Q: The target is a toxin from Caedibacter taeniospiralis: MKFKYSEEKNSWLLEQRGIGFAEMITEIEKGNIIDIVMHTNQTRYPHQRVMRILCLGTVYCVPYVKETEDVFFLKTLYPSRKATKEYLRQLKEE

The starting antibody Fv, numbered sequentially along each chain, is: VH: EVQLLESGGGLVQPGGSLRLSCAASGFTFRSYGMSWVRQAPGKGLEWVSAIGPNSYFIYYADSVKGRFTISRDNSKNTLYLQMNSLRAEDTAVYYCAKYLFLLDYWGQGTLVTVSS VL: DIQMTQSPSSLSASVGDRVTITCRASQSINDYLNWYQQKPGKAPKLLIYAASKLRSGVPSRFSGSGSGTDFTLTISSLQPEDFATYYCQQDYNFKSLTFGQGTKVEIK

The predicted pose of the binder on its target:
Amino acid sequence: MKFKYSEEKNSWLLEQRGIGFAEMITEIEKGNIIDIVMHTNQTRYPHQRVMRILCLGTVYCVPYVKETEDVFFLKTLYPSRKATKEYLRQLKEE
Amino acid sequence: EVQLLESGGGLVQPGGSLRLSCAASGFTFRSYGMSWVRQAPGKGLEWVSAIGPNSYFIYYADSVKGRFTISRDNSKNTLYLQMNSLRAEDTAVYYCAKYLFLLDYWGQGTLVTVSS
Amino acid sequence: DIQMTQSPSSLSASVGDRVTITCRASQSINDYLNWYQQKPGKAPKLLIYAASKLRSGVPSRFSGSGSGTDFTLTISSLQPEDFATYYCQQDYNFKSLTFGQGTKVEIK
Repeated sequence: MKFKYSEEKNSWLLEQRGIGFAEMITEIEKGNIIDIVMHTNQTRYPHQRVMRILCLGTVYCVPYVKETEDVFFLKTLYPSRKATKEYLRQLKEE
Repeated sequence: EVQLLESGGGLVQPGGSLRLSCAASGFTFRSYGMSWVRQAPGKGLEWVSAIGPNSYFIYYADSVKGRFTISRDNSKNTLYLQMNSLRAEDTAVYYCAKYLFLLDYWGQGTLVTVSS
Repeated sequence: DIQMTQSPSSLSASVGDRVTITCRASQSINDYLNWYQQKPGKAPKLLIYAASKLRSGVPSRFSGSGSGTDFTLTISSLQPEDFATYYCQQDYNFKSLTFGQGTKVEIK
């Protein structure tokens, strides 16, 4: 599993959100993918799925596209308050 | 090179149980989801179950819900399928497959026969 | 619950023939369709993903097309090693994968 991303986007994420693709890749390689869902805007992004990644107690959404069977381009990342709450709720019900 | 090796198949009576194992090598097991797919003799492929890398998600086909349990042990690089309340229609070759984005690598399969 | 229907169920062809297999989904699955080849006694092998992208190492005589509900696998010039059963499979619904019933390609 190999990952690519825009270096410009990564710099923007680090500056604006304090977290970048390297942190997501680290968590993916640790197996901290809690869900994979369809991109909500399939009209605009018909080929994109979204990985939901657990990182330091927060669930991040990471839209991606498959460039090859083994190479994945990460588009962006953003935290999801709703997904974080749902994940924590499911842990308590266990 | 990715290798997946199923075991635990055999002959069992209806209502019985079996536990299948799949030993994985050649990739970072904990980074990938895994799946079971079965094929009845002379028939097509049927997806059975999938599990996420650290078991955060688990899904089953309706035909096996409540009877089969998928699990994994990342310290042993092993996938499991506990099959309970077996029926004749569960007779199939059971394949394990590497699954997170595609069912891209498959094992050789193990035969489960459910017969009186 | 997405049903995948392949056509034909079987066909007979000669080496060098152009072979076309179709797959229809019961609802739109965009391009979330994969094609597999299975030889007797062997596990399936992934050929095509995302409707039209060839897996690494798959010969260029294999091609896939379509989107939405109707998809096609084409073998431009059938080779002896291509006699096998072919399956389509949707992964639009990540929580419930489904396969077509298969198309057996036999020697004429």

Every structure and binding effect here comes from a prediction model, so each is a plausible guess rather than a measurement.

The first round changes light Tyr32 to Thr. The tyrosine lies against the target's Met38 and Arg49 and hydrogen-bonds to its Gln48 backbone. What happens?

A: The mutant is predicted to bind more tightly and becomes the parent sequence. Threonine keeps Met38 and Arg49 but loses the hydrogen bond, while heavy Tyr56 picks up the target's Ile33. A smaller side chain may let the antibody settle better.

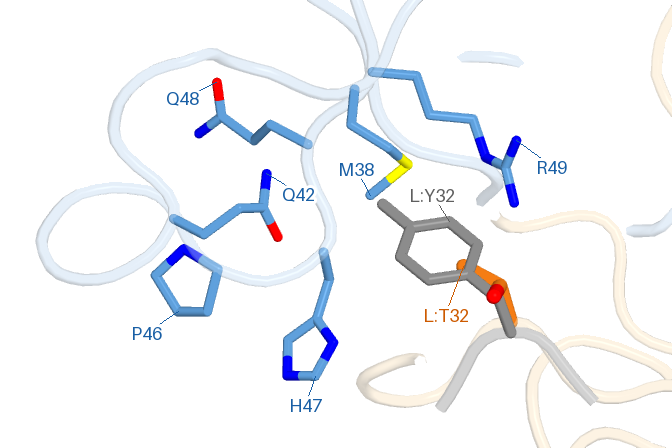
Light Tyr32 to Thr near the target's Met38, Gln48 and Arg49, with the old side chain gray, the new one orange and target residues blue. The close-ups each come from a single predicted structure, whose polar contacts are dashed; the text follows the consensus of the predictions, so the two can differ.

Q: Heavy Leu100, in CDR-H3, touches the target's Ile33 and Ile36. What about Leu100 to Phe?

A: It underperforms in silico and is dropped. The ring keeps Ile33 and reaches the target's Met1 and Phe72, but leaves Ile36, and heavy Phe57 loses the target's Asp35. The extra bulk may displace neighboring contacts in this setting.

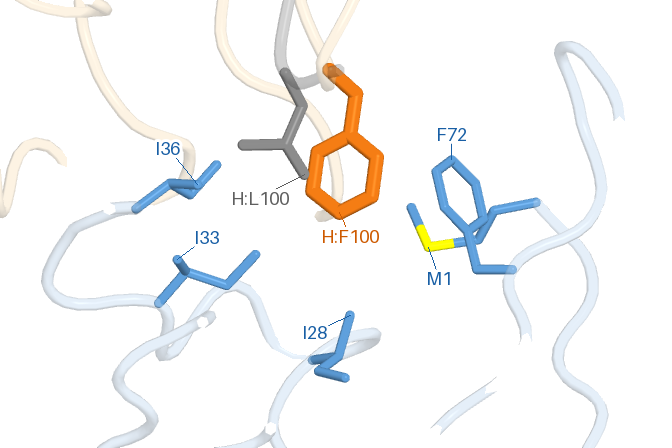
Heavy Leu100 to Phe among the target's Met1, Ile33, Ile36 and Phe72.

Q: What does heavy Pro53 to Tyr do in CDR-H2, where proline rests against the target's Gly31?

A: Predicted binding is much weaker, and the complex has no reliable placement. Proline probably shapes the loop for a close approach that leaves little room for tyrosine.

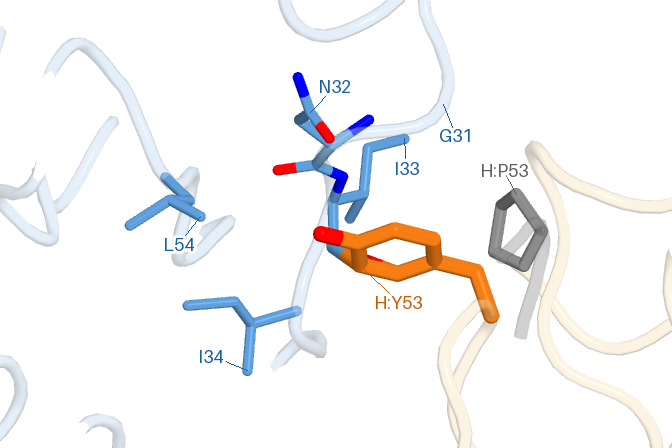
Heavy Pro53 to Tyr beside the target's Gly31 and Asn32.

Q: Heavy Phe101 contacts the target's Ile36, Met51, Tyr64 and Phe72, and its backbone hydrogen-bonds to Lys66. How does Phe101 to Tyr fare?

A: It is expected to hurt, so the parent sequence stands. Tyrosine touches only Lys66 and Phe72, without the backbone bond. The added hydroxyl may keep the ring from sitting in the hydrophobic patch.

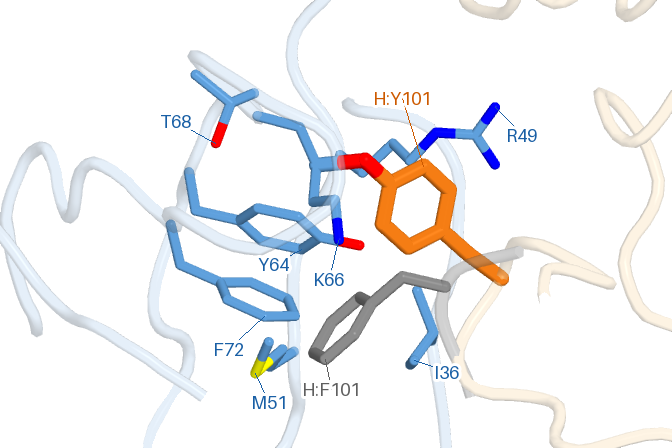
Heavy Phe101 to Tyr near the target's Ile36, Met51, Tyr64, Lys66 and Phe72.

Q: Next come heavy Tyr56 to Ile and light Tyr49 to Lys together. Tyr56 covers the target's Asn32, Ile33, Ile34, Leu54 and Tyr87. Tyr49, a framework residue, meets its Thr68 and hydrogen-bonds to Glu69. What follows?

A: The pair is predicted to destabilize the complex severely and is discarded. No trustworthy pose emerges. Each mutation removes a broad aromatic surface, and either could be responsible.

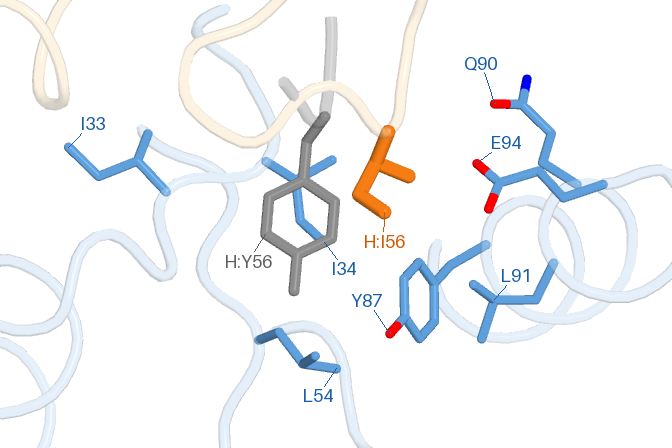
Heavy Tyr56 to Ile near the target's Ile33, Ile34, Leu54 and Tyr87.

Q: In CDR-L2, light Lys53 hydrogen-bonds to the backbone of the target's Lys66. What comes of Lys53 to Ser?

A: This version is predicted to bind far more weakly. Serine makes no lasting target contact, probably because it is too short to span the gap, and heavy Tyr56 loses the target's Ile33.

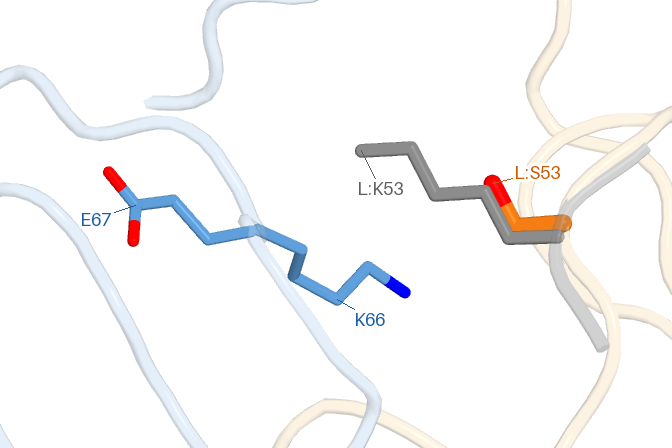
Light Lys53 to Ser beside the target's Lys66 and Glu67.

Q: What about heavy Leu100 to Phe combined with light Phe94 to Leu, in CDR-L3? Both old residues touch the target's Ile36, and Leu100 also meets Ile33.

A: The combination outperforms in silico, and both mutations enter the parent sequence. Heavy Phe100 contacts the target's Met1, Ile33, Met51 and Phe72, while light Leu94 keeps Ile36 and adds Arg49. Heavy Phe101 gives up Met51, Tyr64 and Phe72.

Phe100 alone was unfavorable, so the smaller Leu94 may make room for this rearrangement. Leu94 has not been tried alone, so it could also simply outweigh a cost from Phe100.

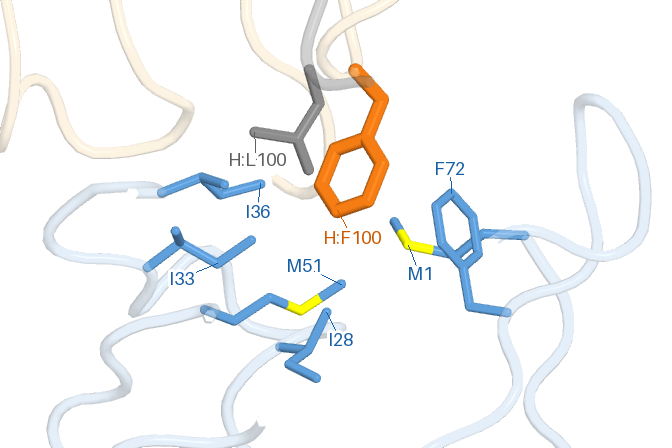
Heavy Leu100 to Phe among the target's Met1, Ile33, Met51 and Phe72.

Q: Now heavy Asn54 to Leu comes with light Leu94 to Phe. Asn54 hydrogen-bonds to the target's Asn32 and its Lys30 and Gly31 backbone, while Leu94 touches Ile36 and Arg49. How does that go?

A: Predicted binding is far weaker, and neither is kept. Heavy Leu54 still touches Gly31 but cannot make asparagine's hydrogen bonds. Light Phe94 keeps Ile36 and Arg49, while the target's Met51 passes from heavy Phe100 back to Phe101. The lost bonds are a plausible cause, but the reversion may contribute.

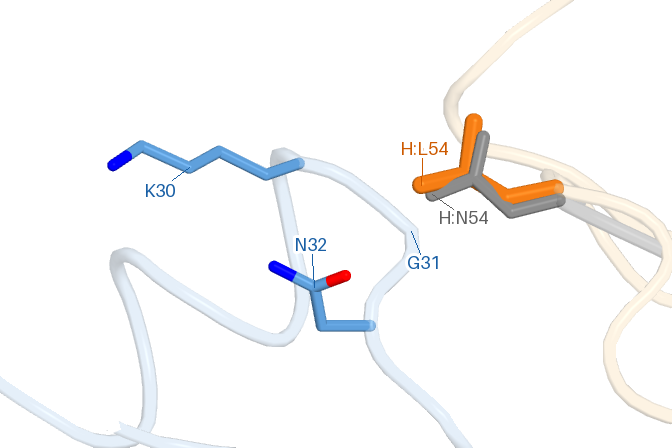
Heavy Asn54 to Leu beside the target's Lys30, Gly31 and Asn32.

Q: Heavy Ser31, in CDR-H1, touches the target's Glu29 and hydrogen-bonds to its backbone. What is the effect of Ser31 to Arg?

A: It is expected to hurt a great deal. Arginine still touches Glu29, but loses the hydrogen bond and forms no salt bridge. A short reach to the backbone seems to matter more than opposite charge.

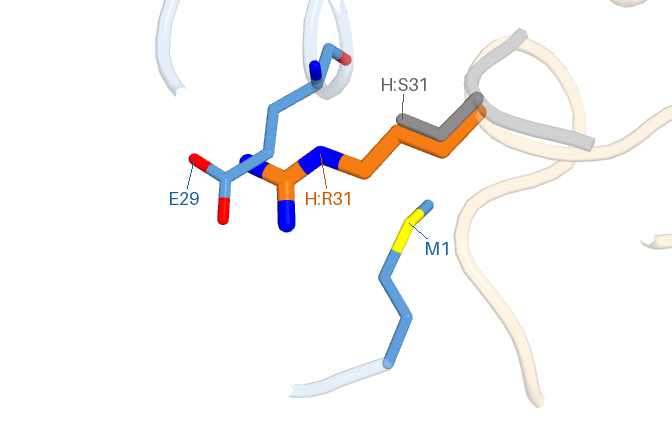
Heavy Ser31 to Arg near the target's Met1 and Glu29.

Q: Light Asp91 holds the target's Arg49 through a salt bridge and a backbone hydrogen bond. What does Asp91 to Pro do?

A: The mutation is predicted to destabilize the complex greatly, leaving its arrangement uncertain. Proline removes the negative charge and constrains the backbone, which could disrupt both interactions.

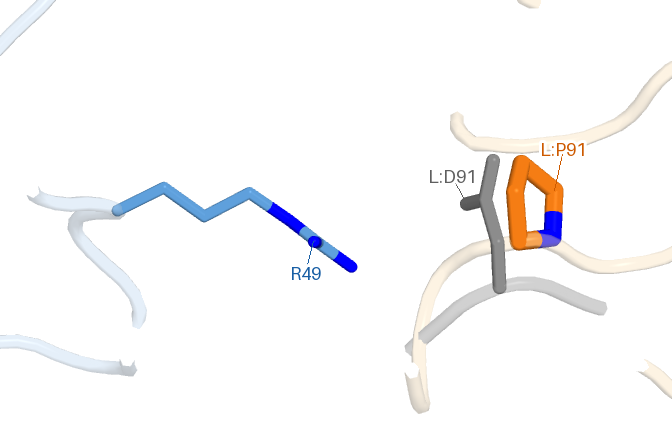
Light Asp91 to Pro beside the target's Arg49.

Q: Back at heavy Ser31, with its bond to the target's Glu29 backbone, what about Ser31 to Glu?

A: It underperforms badly in silico. The hydrogen bond disappears, a negative charge sits close to Glu29, and heavy Phe100 loses the target's Met51. Repulsion may contribute, but since arginine also fared poorly, the common cause is probably losing serine's compact hydroxyl.

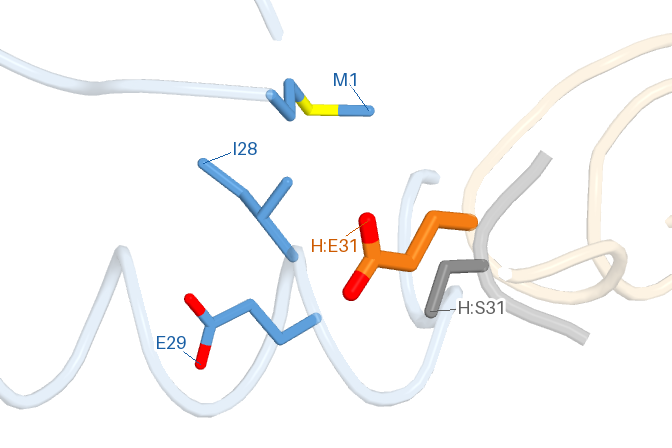
Heavy Ser31 to Glu near the target's Met1, Ile28 and Glu29.

Q: Light Leu54 only grazes the target's Glu69. How does Leu54 to Tyr compare?

A: Predicted binding is weaker, so leucine stays. Tyrosine is just as peripheral, yet light Tyr49 and Ser56 each lose a hydrogen bond to Glu69. The larger residue may shift CDR-L2 and disturb its neighbors.

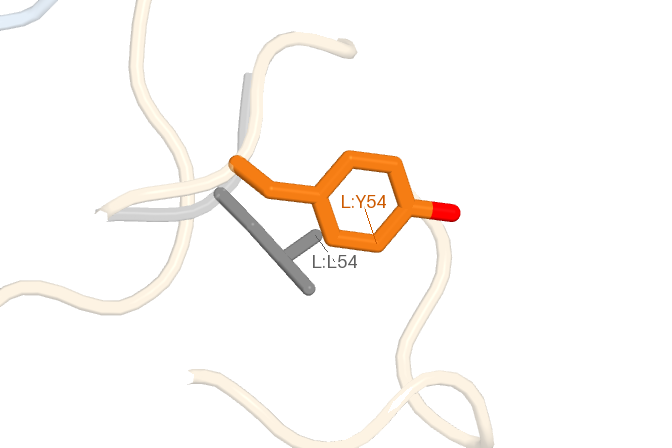
Light Leu54 to Tyr, with no target residue close enough to be drawn.

Q: This round pairs heavy Leu102 to Phe with light Tyr49 to Phe. Leu102 touches the target's Glu69, while Tyr49 contacts Lys66 and Thr68 and hydrogen-bonds to Glu69. What is the outcome?

A: Together they are predicted to bind much more weakly and are set aside. Heavy Phe102 keeps Glu69 and adds Lys66, while light Phe49 loses Lys66 and the hydrogen bonds. The missing hydroxyl, crowding by the new ring, or both could explain it.

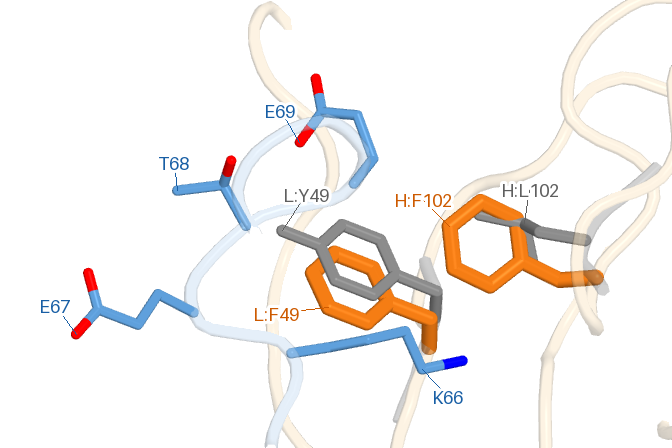
Light Tyr49 to Phe and heavy Leu102 to Phe near the target's Lys66, Thr68 and Glu69.

Q: Heavy Tyr56 spreads over the target's Asn32, Ile33, Ile34 and Tyr87. What happens with Tyr56 to Glu?

A: It is expected to hurt severely, and no dependable pose is found. A charged carboxylate is probably a poor substitute for a ring on this largely hydrophobic surface.

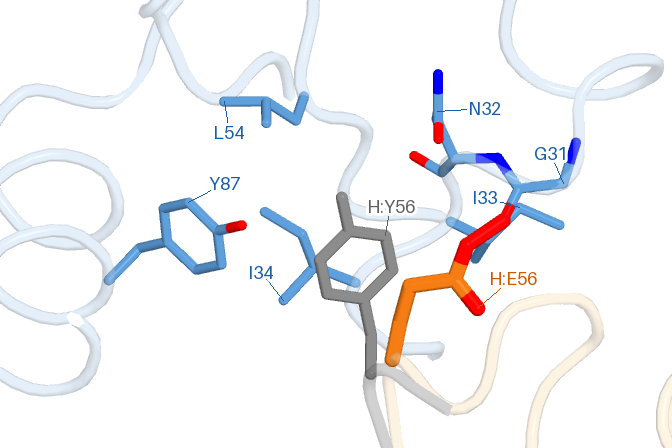
Heavy Tyr56 to Glu near the target's Asn32, Ile33, Ile34 and Tyr87.

Q: In the current parent sequence, heavy Phe101 touches only the target's Ile36. What about Phe101 to Asp?

A: This is predicted to stabilize the complex and is carried forward. Aspartate forms a salt bridge with the target's Lys66 and a hydrogen bond to Tyr64. Heavy Phe100 gains the target's Ile28 and Ile36, and light Thr32 regains Met38, though light Tyr49 loses a bond to Glu69.

With Phe100 filling the hydrophobic patch, a second ring seems dispensable. Unlike the tyrosine tried earlier, aspartate frees space and complements the lysine's charge.

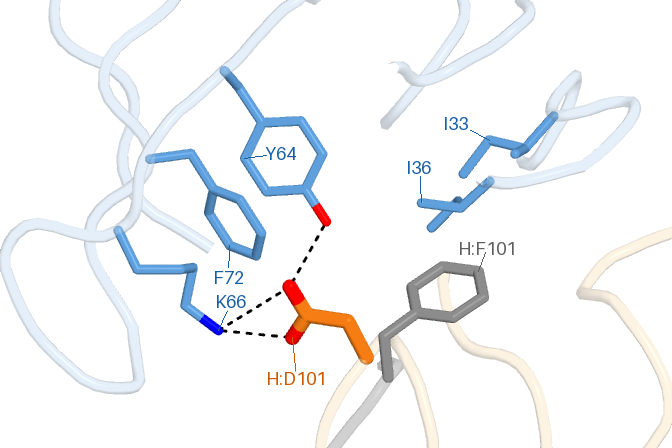
Heavy Phe101 to Asp near the target's Ile36, Tyr64 and Lys66.

Q: Next door, heavy Leu102 rests against the target's Glu69. How does Leu102 to Tyr do?

A: Predicted binding is much weaker, so the parent sequence is unchanged. Tyrosine keeps Glu69 and hydrogen-bonds to the target's Lys66, but heavy Asp101 switches its salt bridge from Lys66 to the target's Arg49, and heavy Phe100 loses Ile28. The ring appears to compete for the lysine and unsettle the loop.

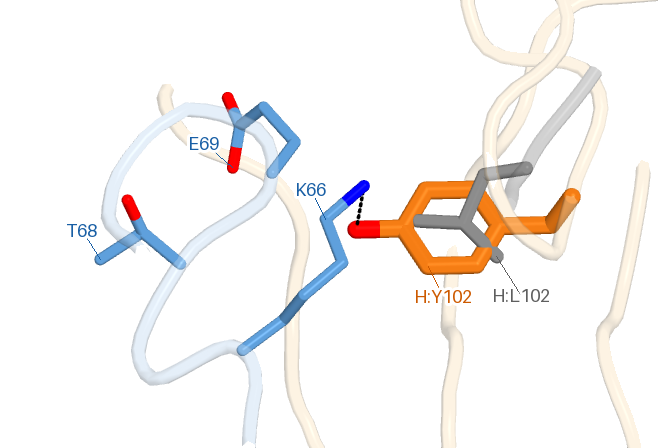
Heavy Leu102 to Tyr beside the target's Lys66, Thr68 and Glu69.

Q: What about heavy Ser31 to Phe with heavy Tyr56 to Trp? Ser31 bonds to the target's Glu29 backbone, and Tyr56 covers its Asn32, Ile33, Ile34, Leu54 and Tyr87.

A: The pair underperforms by a wide margin in silico and is dropped. Phe31 touches Glu29 without the hydrogen bond, and Trp56 loses Asn32 and Ile33. Heavy Asn54 also loses its bonds to the target's Gly31 and Asn32, and heavy Phe57 leaves Asp35. The larger rings may push these loops out of place, though their effects cannot be separated.

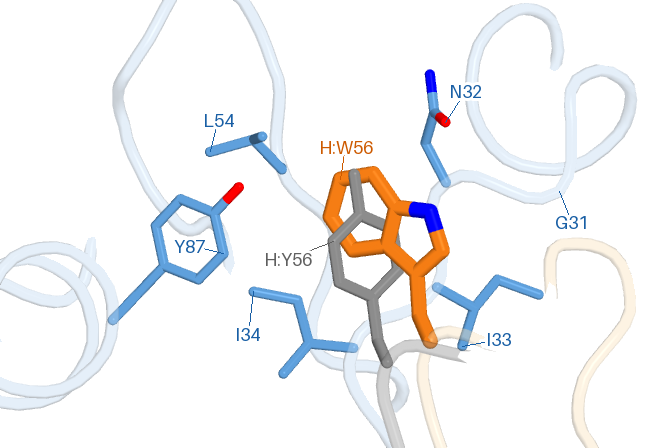
Heavy Tyr56 to Trp near the target's Asn32, Ile33, Ile34, Leu54 and Tyr87.

Q: Which design is best overall?

A: It carries light Tyr32 to Thr, light Phe94 to Leu, heavy Leu100 to Phe and heavy Phe101 to Asp. It is predicted to bind far more tightly than the start, with a confidently modelled interface.

Its sequence is: VH: EVQLLESGGGLVQPGGSLRLSCAASGFTFRSYGMSWVRQAPGKGLEWVSAIGPNSYFIYYADSVKGRFTISRDNSKNTLYLQMNSLRAEDTAVYYCAKYFDLLDYWGQGTLVTVSS VL: DIQMTQSPSSLSASVGDRVTITCRASQSINDTLNWYQQKPGKAPKLLIYAASKLRSGVPSRFSGSGSGTDFTLTISSLQPEDFATYYCQQDYNLKSLTFGQGTKVEIK

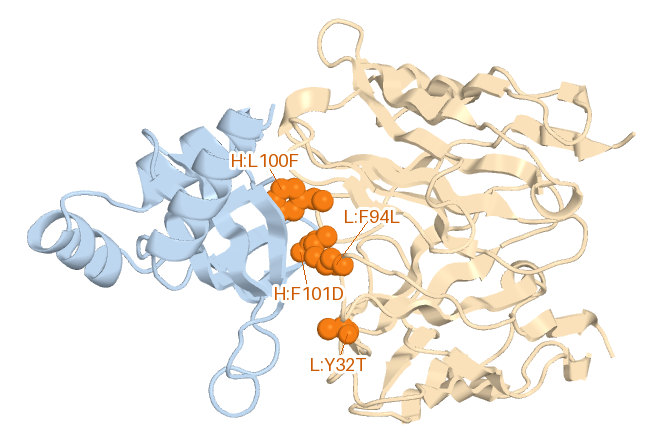
The final complex, with the target pale blue, the antibody pale orange and the side chains that differ from the start as orange spheres.

Q: What does this target want from a binder?

A: The predictions favor an aromatic ring at heavy 100, alongside leucine at light 94, to fill the target's patch of Met1, Ile28, Ile33, Ile36, Met51 and Phe72. They favor acidic partners for its positive charges, with heavy Asp101 at Lys66 and light Asp91 at Arg49, and a compact light Thr32 against Met38.

Along the target's Glu29 to Ile34, they favor heavy Ser31 and Asn54 for short hydrogen bonds, Pro53 for a close fit and Tyr56 for broad cover. From its Lys66 to Glu69, they favor the reach of light Lys53 and the ring and hydroxyl of light Tyr49, though the evidence for Asn54 and Tyr49 comes only from paired mutations.

They disfavor bulky replacements at heavy 31, 53 and 102 or light 54, a negative charge at heavy 56, and proline at light 91. A new contact tends not to pay when it displaces a neighbor's hydrogen bond or salt bridge.